The starting design is a nanobody (VHH) directed at a metallo-beta-lactamase-like C-terminal domain-containing protein from Eubacteriales, or possibly one domain of it.

Target sequence: MGSHLARRIENAWETIRRQPGMTAYEIAGHMAWSIRCRSWEDFPLTQKFFAVGEALAHLDYLEVRGRVTRREKYGKWAYDALTGDSNT

Starting design: QVQLQESGGGLVQAGGSLRLSCAGSGRTFSLNGWAWFRQAPGKEREFVSSIWSRVREIVYRDSVKGRFTIARDNAANAVYLQMNSLKPEDTAVYYCAALDVRLGLAYWGQGTQVTVSS

This is the structural model for those sequences.
């Protein structure tokens, strides 16, 4: 169900796995987007605002399912991927 | 089911200051991100600033950095935009926006006029 949504969520998790310790804003900047821009730096700020919202939705989903964890880093939340099984 | 109401706009001379407020009412506890946008006559609506309390990120468009400050009051379900060193090019209708990331919904206020005279 929702194969495009599931692909987006997995893209977020893989992004974090490959580069741990990013904030939600940075994660949004590393995810694949369909917007025709040369880079995240060229994204219109309006689109960046909504992209961060989508990234947060994916992070909430992943966190509830124990696939990511967050920690404080310089006054911001940073995320790390969890790849092992949890018995708790 | 969420309503946003802007206030604090008005007429001010260049170099002056204004403080905009945006109050949320209704089912506001699920809102995660807040932003200010503005639209000058004949132009597209443009992003000004955003604040994300959960991730503690604040963003400004380059042309307002150092002059505008966004802040959030969680207890009041409100966001503010302190605008200092105002310039005529800041003249626009300013809109408050908020996101409910779980529902994928955006809410917009009706706008408040800011006019900066030279």

Residues are numbered sequentially along each chain, not by an antibody scheme. Every structure and binding outcome here is computed, and none is measured.

The binder lies against a helical face of the target, surrounding the target's F49 with its own A35, F47, S50, W52 and L99. Its CDR2 loop also forms salt bridges to the target's D60, E72 and K76. Each trial is compared with the incumbent, the best design so far.

## Trial 1: R54→L

Is R54→L, in the binder's CDR2, going to weaken binding?

Prediction: No, it binds about equally and is not kept. Arginine forms a salt bridge with the target's D60 but also sits near its positive R70. Leucine removes both attraction and repulsion, which may cancel out, and preserves the backbone hydrogen bond to target W77.

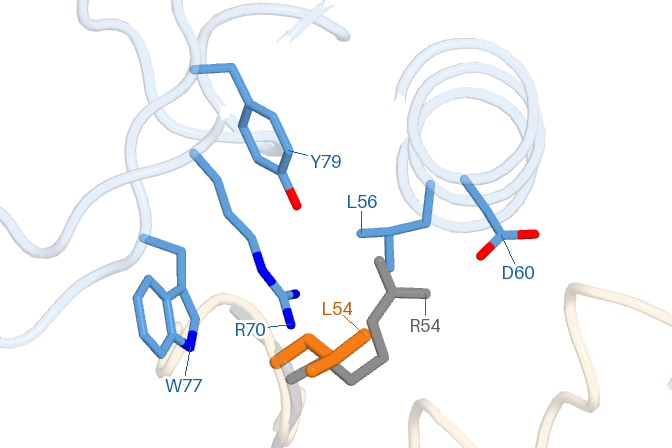
R54→L near target D60, R70 and W77, with the old side chain gray, the new one orange and the target's residues blue. Here and below, any dashes link polar atoms that lie close in one sampled model; the text counts only contacts that most of the models share.

## Trial 2: R54→Y and V59→Y

Do R54→Y and V59→Y, both in CDR2, favour or disfavour binding?

Prediction: They disfavour it and are dropped. In the incumbent, R54 pairs with target D60 and V59 rests against target Y25. With two tyrosines, the binder cannot be placed reliably. The rings may be too bulky, but neither can be blamed individually.

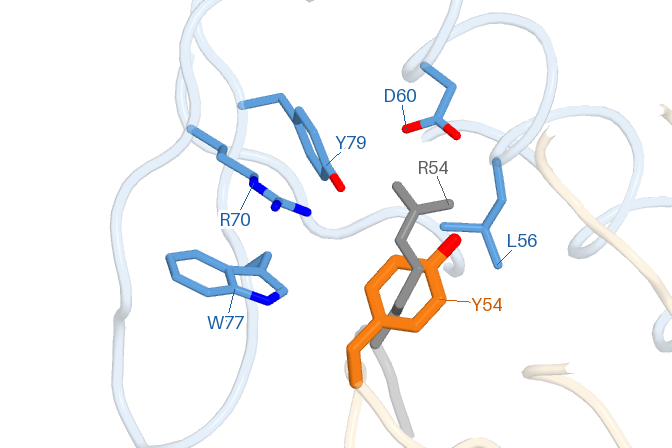
R54→Y with target D60, R70 and W77.

## Trial 3: R56→I

Does R56→I in CDR2 help or harm binding?

Prediction: It helps, and becomes the incumbent. Arginine's salt bridge to target E72 goes, as do its contacts with target K76 and W77, and binder V55 leaves target A24. Isoleucine instead meets the target's Y25. A nonpolar contact with that ring seems to suit this position better than a long, charged side chain.

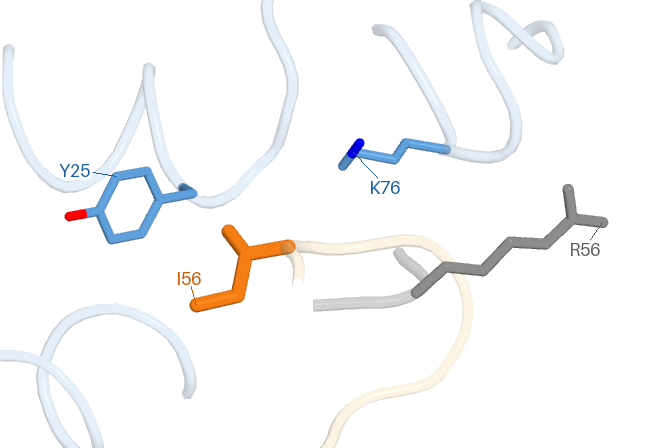
R56→I with target Y25 and K76, the old binder laid onto the new pose.

## Trial 4: W52→Y

Is W52→Y in CDR2 affinity-enhancing, affinity-reducing or affinity-neutral?

Prediction: Affinity-reducing, so tryptophan stays. Both residues touch the target's F49, V52 and L56, so the contacts alone do not explain the loss. Tryptophan's broader ring may cover this hydrophobic patch more fully.

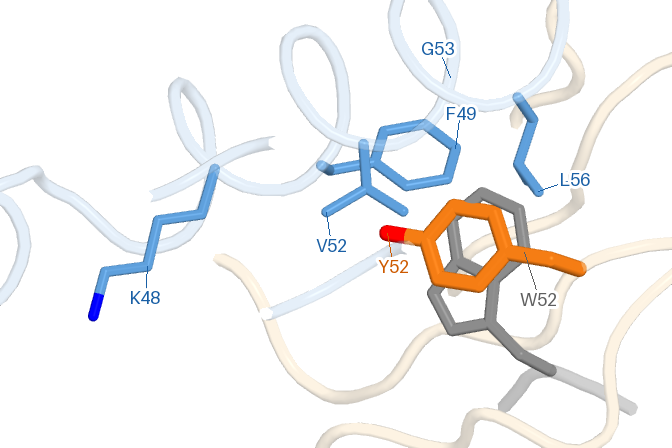
W52→Y with target F49, V52 and L56.

## Trial 5: G33→V

Does G33→V in CDR1 enhance binding?

Prediction: No, it greatly reduces binding and is discarded. Glycine only grazes the target's F49, and with valine no dependable arrangement of the complex emerges. This pose may leave no room for a side chain, or the loop may need glycine's backbone freedom.

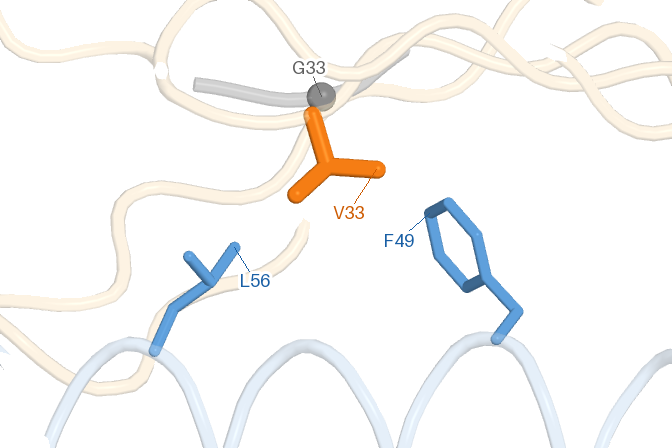
G33→V with target F49 and L56.

## Trial 6: L99→S

Is L99→S in CDR3 going to weaken binding?

Prediction: Yes, severely, and it is not kept. Leucine lies against the target's F49 and F50, whereas the serine variant has no convincing bound position. A small polar side chain probably leaves these aromatic rings poorly covered.

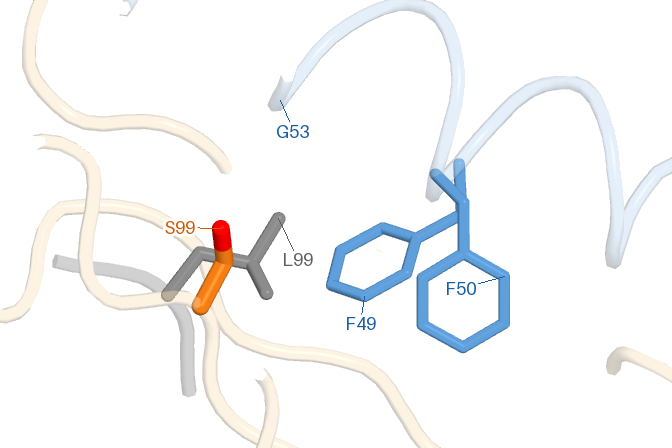
L99→S with target F49, F50 and G53.

## Trial 7: A35→L and E57→Y

Do A35→L in CDR1 and E57→Y in CDR2 favour or disfavour binding?

Prediction: They strongly disfavour it, and the incumbent stands. Binder A35 touches target F49, and binder E57 forms a salt bridge with target K76. The variant's placement is uncertain. Crowding at F49, loss of the charge pair, or both could be responsible.

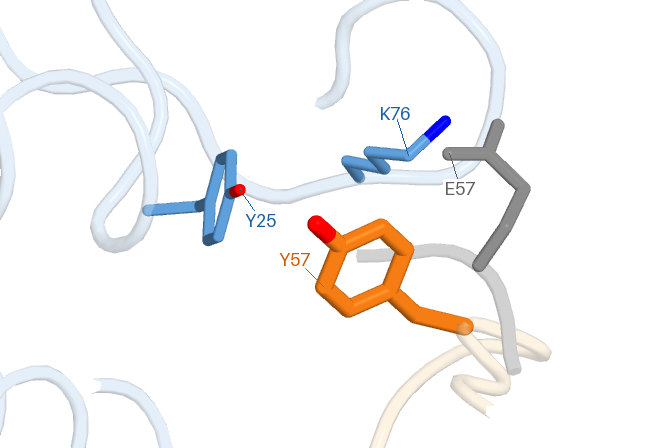
E57→Y with target Y25 and K76.

## Trial 8: S50→L

Does S50→L in CDR2 help or harm binding?

Prediction: It harms binding badly, so serine stays. Serine sits against the target's F49, and with leucine the binder finds no reliable seat. Although leucine is chemically suited to an aromatic neighbour, the space here is probably too small.

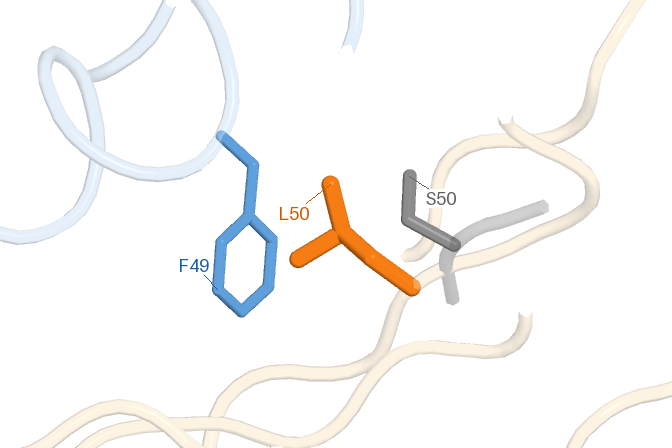
S50→L beside target F49.

## Trial 9: I56→A and E57→D

Is the CDR2 pair I56→A and E57→D affinity-enhancing, affinity-reducing or affinity-neutral?

Prediction: Affinity-enhancing, and both enter the incumbent. Alanine keeps the contact with target Y25, and aspartate keeps the salt bridge to target K76. Binder F37 loses target F49, and binder W52 loses target L56. The contacts do not explain the gain, and this trial cannot divide the credit, though shorter side chains may seat the loop more snugly.

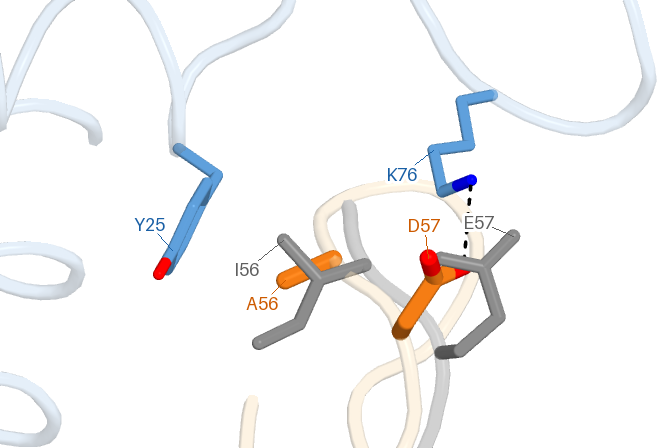
I56→A and E57→D with target Y25 and K76.

## Trial 10: A56→G

Does A56→G in CDR2 enhance binding?

Prediction: No, it reduces binding, and alanine remains. Glycine gives up the contact with target Y25 and merely brushes target K76, while binder V59 parts from target L45. Alanine's methyl group probably supplies useful contact, and glycine may also loosen the loop.

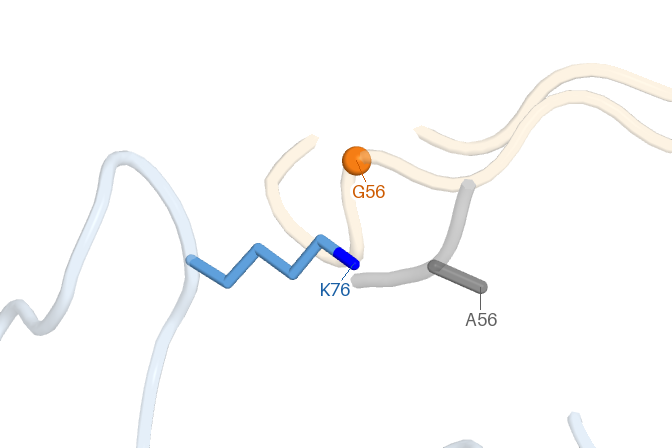
A56→G near target K76, the old binder laid onto the new pose.

## Trial 11: G33→F and G104→S

Are G33→F in CDR1 and G104→S in CDR3 going to weaken binding?

Prediction: Yes, and both are dropped. Where glycine hardly reaches target F49, phenylalanine contacts the target's F49, V52, G53 and L56. Serine skims target F50 from a position that had no steady contact. However, the binder adopts a different pose, so these contacts are not simple additions to the old interface. Neither substitution is tested alone.

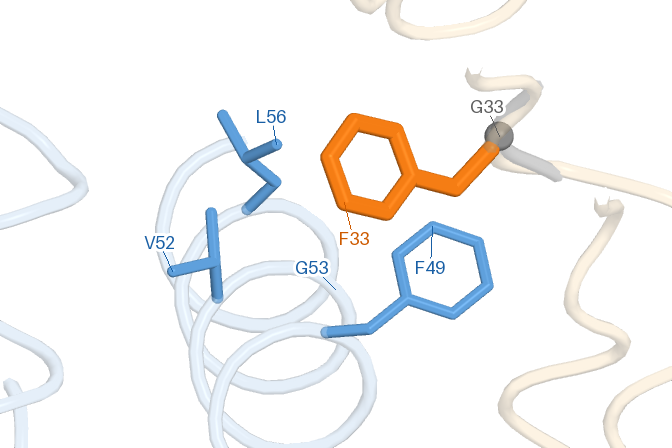
G33→F with target F49, V52, G53 and L56, the old binder laid onto the new pose.

## Trial 12: D57→E

Does restoring glutamate in CDR2, with D57→E, favour or disfavour binding?

Prediction: It disfavours binding, so aspartate stays. Glutamate lies against target Y25 instead of pairing with target K76. Binder A56 loses that tyrosine, and binder R54 loses a salt bridge to target E72 and approaches the like-charged target R70. With alanine next door, the shorter acid appears to position the loop better.

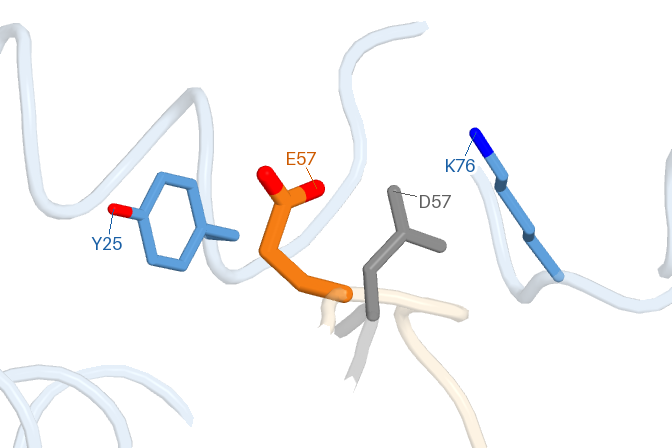
D57→E with target Y25 and K76.

## Trial 13: W52→Y

Does W52→Y help or harm binding now that CDR2 carries A56 and D57?

Prediction: It harms binding greatly and is again rejected. Tyrosine retains the target's F49 and V52 and adds L56. But binder R54 loses its salt bridge to target E72 and its backbone hydrogen bond to target W77, pairing instead with the target's D60 and E63, near R70. Tryptophan may help hold the whole loop in place.

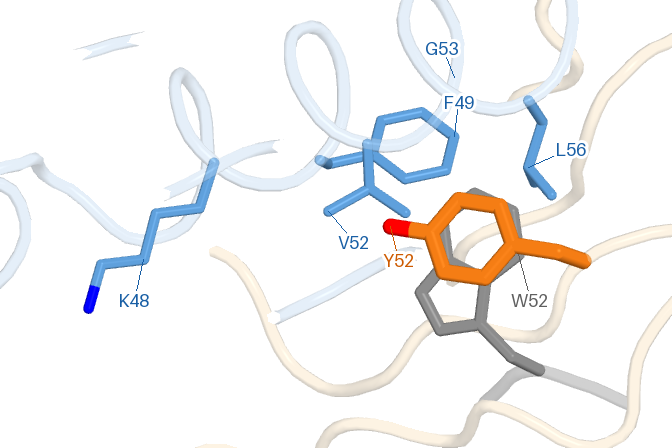
W52→Y with target F49, V52 and L56.

## Trial 14: L99→Y

Is L99→Y in CDR3 affinity-enhancing, affinity-reducing or affinity-neutral?

Prediction: Affinity-enhancing, making it the new incumbent. Tyrosine gives up target F49, keeps F50, reaches G53 and hydrogen-bonds to the backbone of target E54. Binder A106 gains target F50, binder W52 regains target L56, and binder V101 shifts from the target's G53 and A57 to D60. The ring probably preserves hydrophobic cover while its hydroxyl adds a polar anchor.

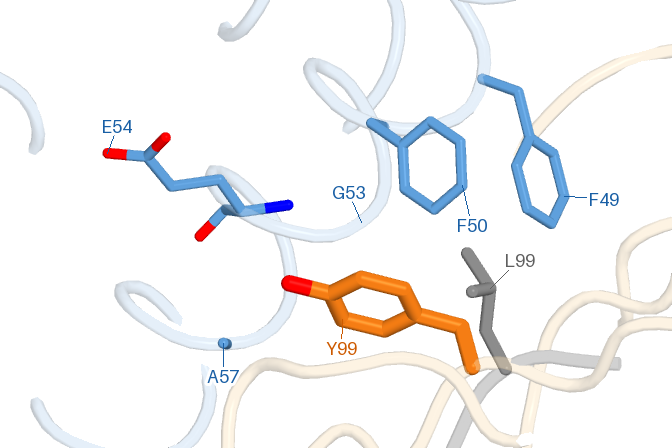
L99→Y with target F49, F50, G53 and E54.

## Trial 15: G33→N and Y99→L

Do G33→N in CDR1 and Y99→L in CDR3 enhance binding?

Prediction: No, they sharply reduce it, and neither is kept. The incumbent's light touch on target F49 and its hydrogen bond to target E54 give way to a complex that cannot be modelled with confidence. Leucine at 99 supported a defined pose earlier, so asparagine at 33 is the likelier cause of that disruption.

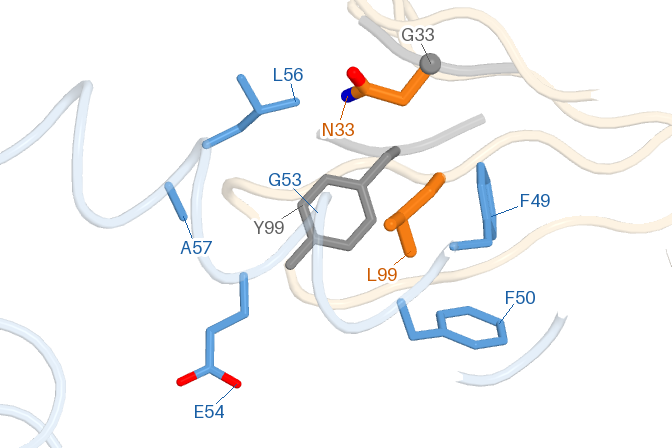
Y99→L and G33→N with target F49, F50, G53 and E54.

## Trial 16: R54→N

Is R54→N in CDR2 going to weaken binding?

Prediction: Yes, by a wide margin, so arginine stays. It now lies along the target's E72 and W77, with a salt bridge to the first and a backbone hydrogen bond to the second. Asparagine touches only target L56, which binder N32 and V55 lose, and binder A56 leaves target Y25. Arginine was replaceable in the starting design but seems to anchor the remodelled loop.

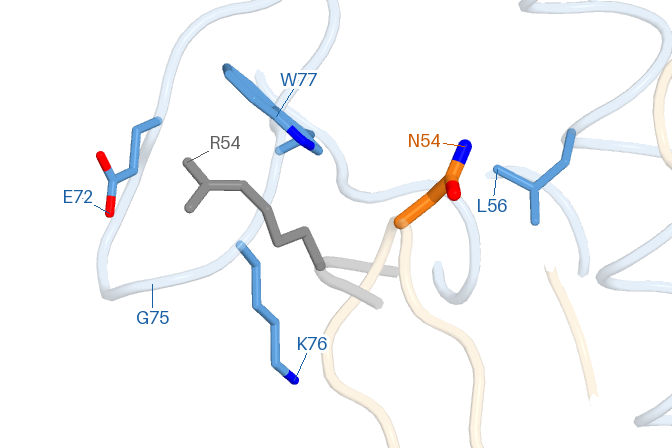
R54→N with target L56, E72 and W77.

## Trial 17: V55→L and V59→I

Do V55→L and V59→I, both in CDR2, favour or disfavour binding?

Prediction: They strongly disfavour it, and the incumbent holds. Binder position 55 moves from target L56 to the target's E72, G75, K76 and W77, and position 59 moves from target L45 to Y25. Binder R54 loses its bonds to E72 and W77. One or both larger side chains probably displace the loop.

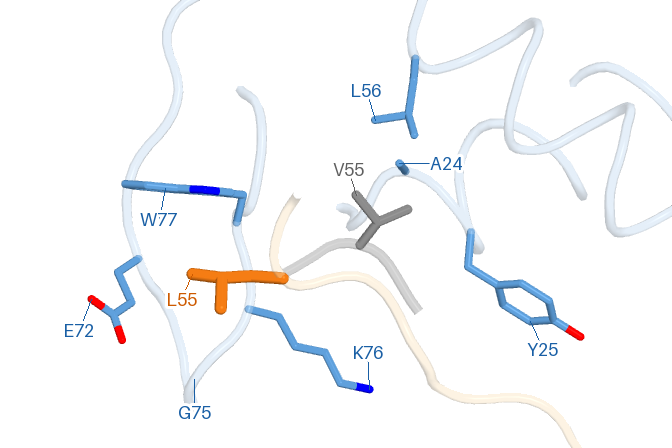
V55→L with target L56, E72, K76 and W77.

## What the target wants

The best design overall comes from trial 14 and carries R56→A, E57→D and L99→Y. It has a confidently modelled interface and is predicted to bind far better than the start.

Final design: QVQLQESGGGLVQAGGSLRLSCAGSGRTFSLNGWAWFRQAPGKEREFVSSIWSRVADIVYRDSVKGRFTIARDNAANAVYLQMNSLKPEDTAVYYCAAYDVRLGLAYWGQGTQVTVSS

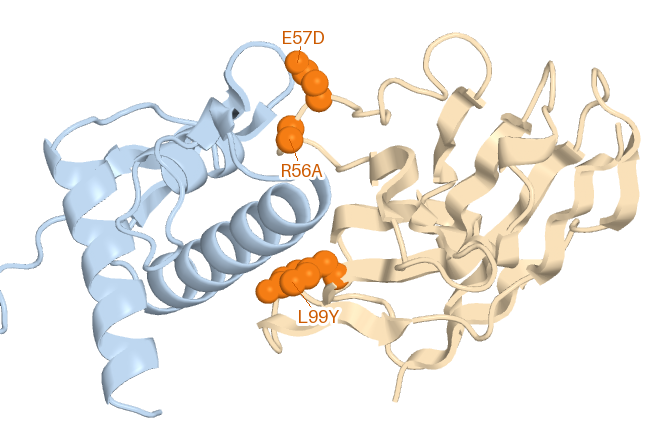
The whole final complex, with the target pale blue, the binder pale orange and the side chains that differ from the start as orange spheres.

On the target's hydrophobic helical face, the predictions favour tryptophan at binder position 52, spanning target F49, V52, G53 and L56. They favour tyrosine at binder position 99, covering target F50 and bonding to the E54 backbone. The binder's G33, A35 and S50, close to target F49, appear best left small, although A35 was changed only as part of a pair.

In the rest of CDR2, they favour arginine at 54 for target E72 and W77, alanine at 56 for target Y25, and aspartate at 57 for target K76. Binder F37 and F47 against target T46, and binder R102 paired with target D60, also contribute contacts but were never varied.

The predictions argue against bulk around target F49, serine at binder position 99, glycine at 56, and enlarging both V55 and V59. Even conservative substitutions such as W52→Y and D57→E are worth avoiding, as they appear to shift the binder's R54 away from its partners.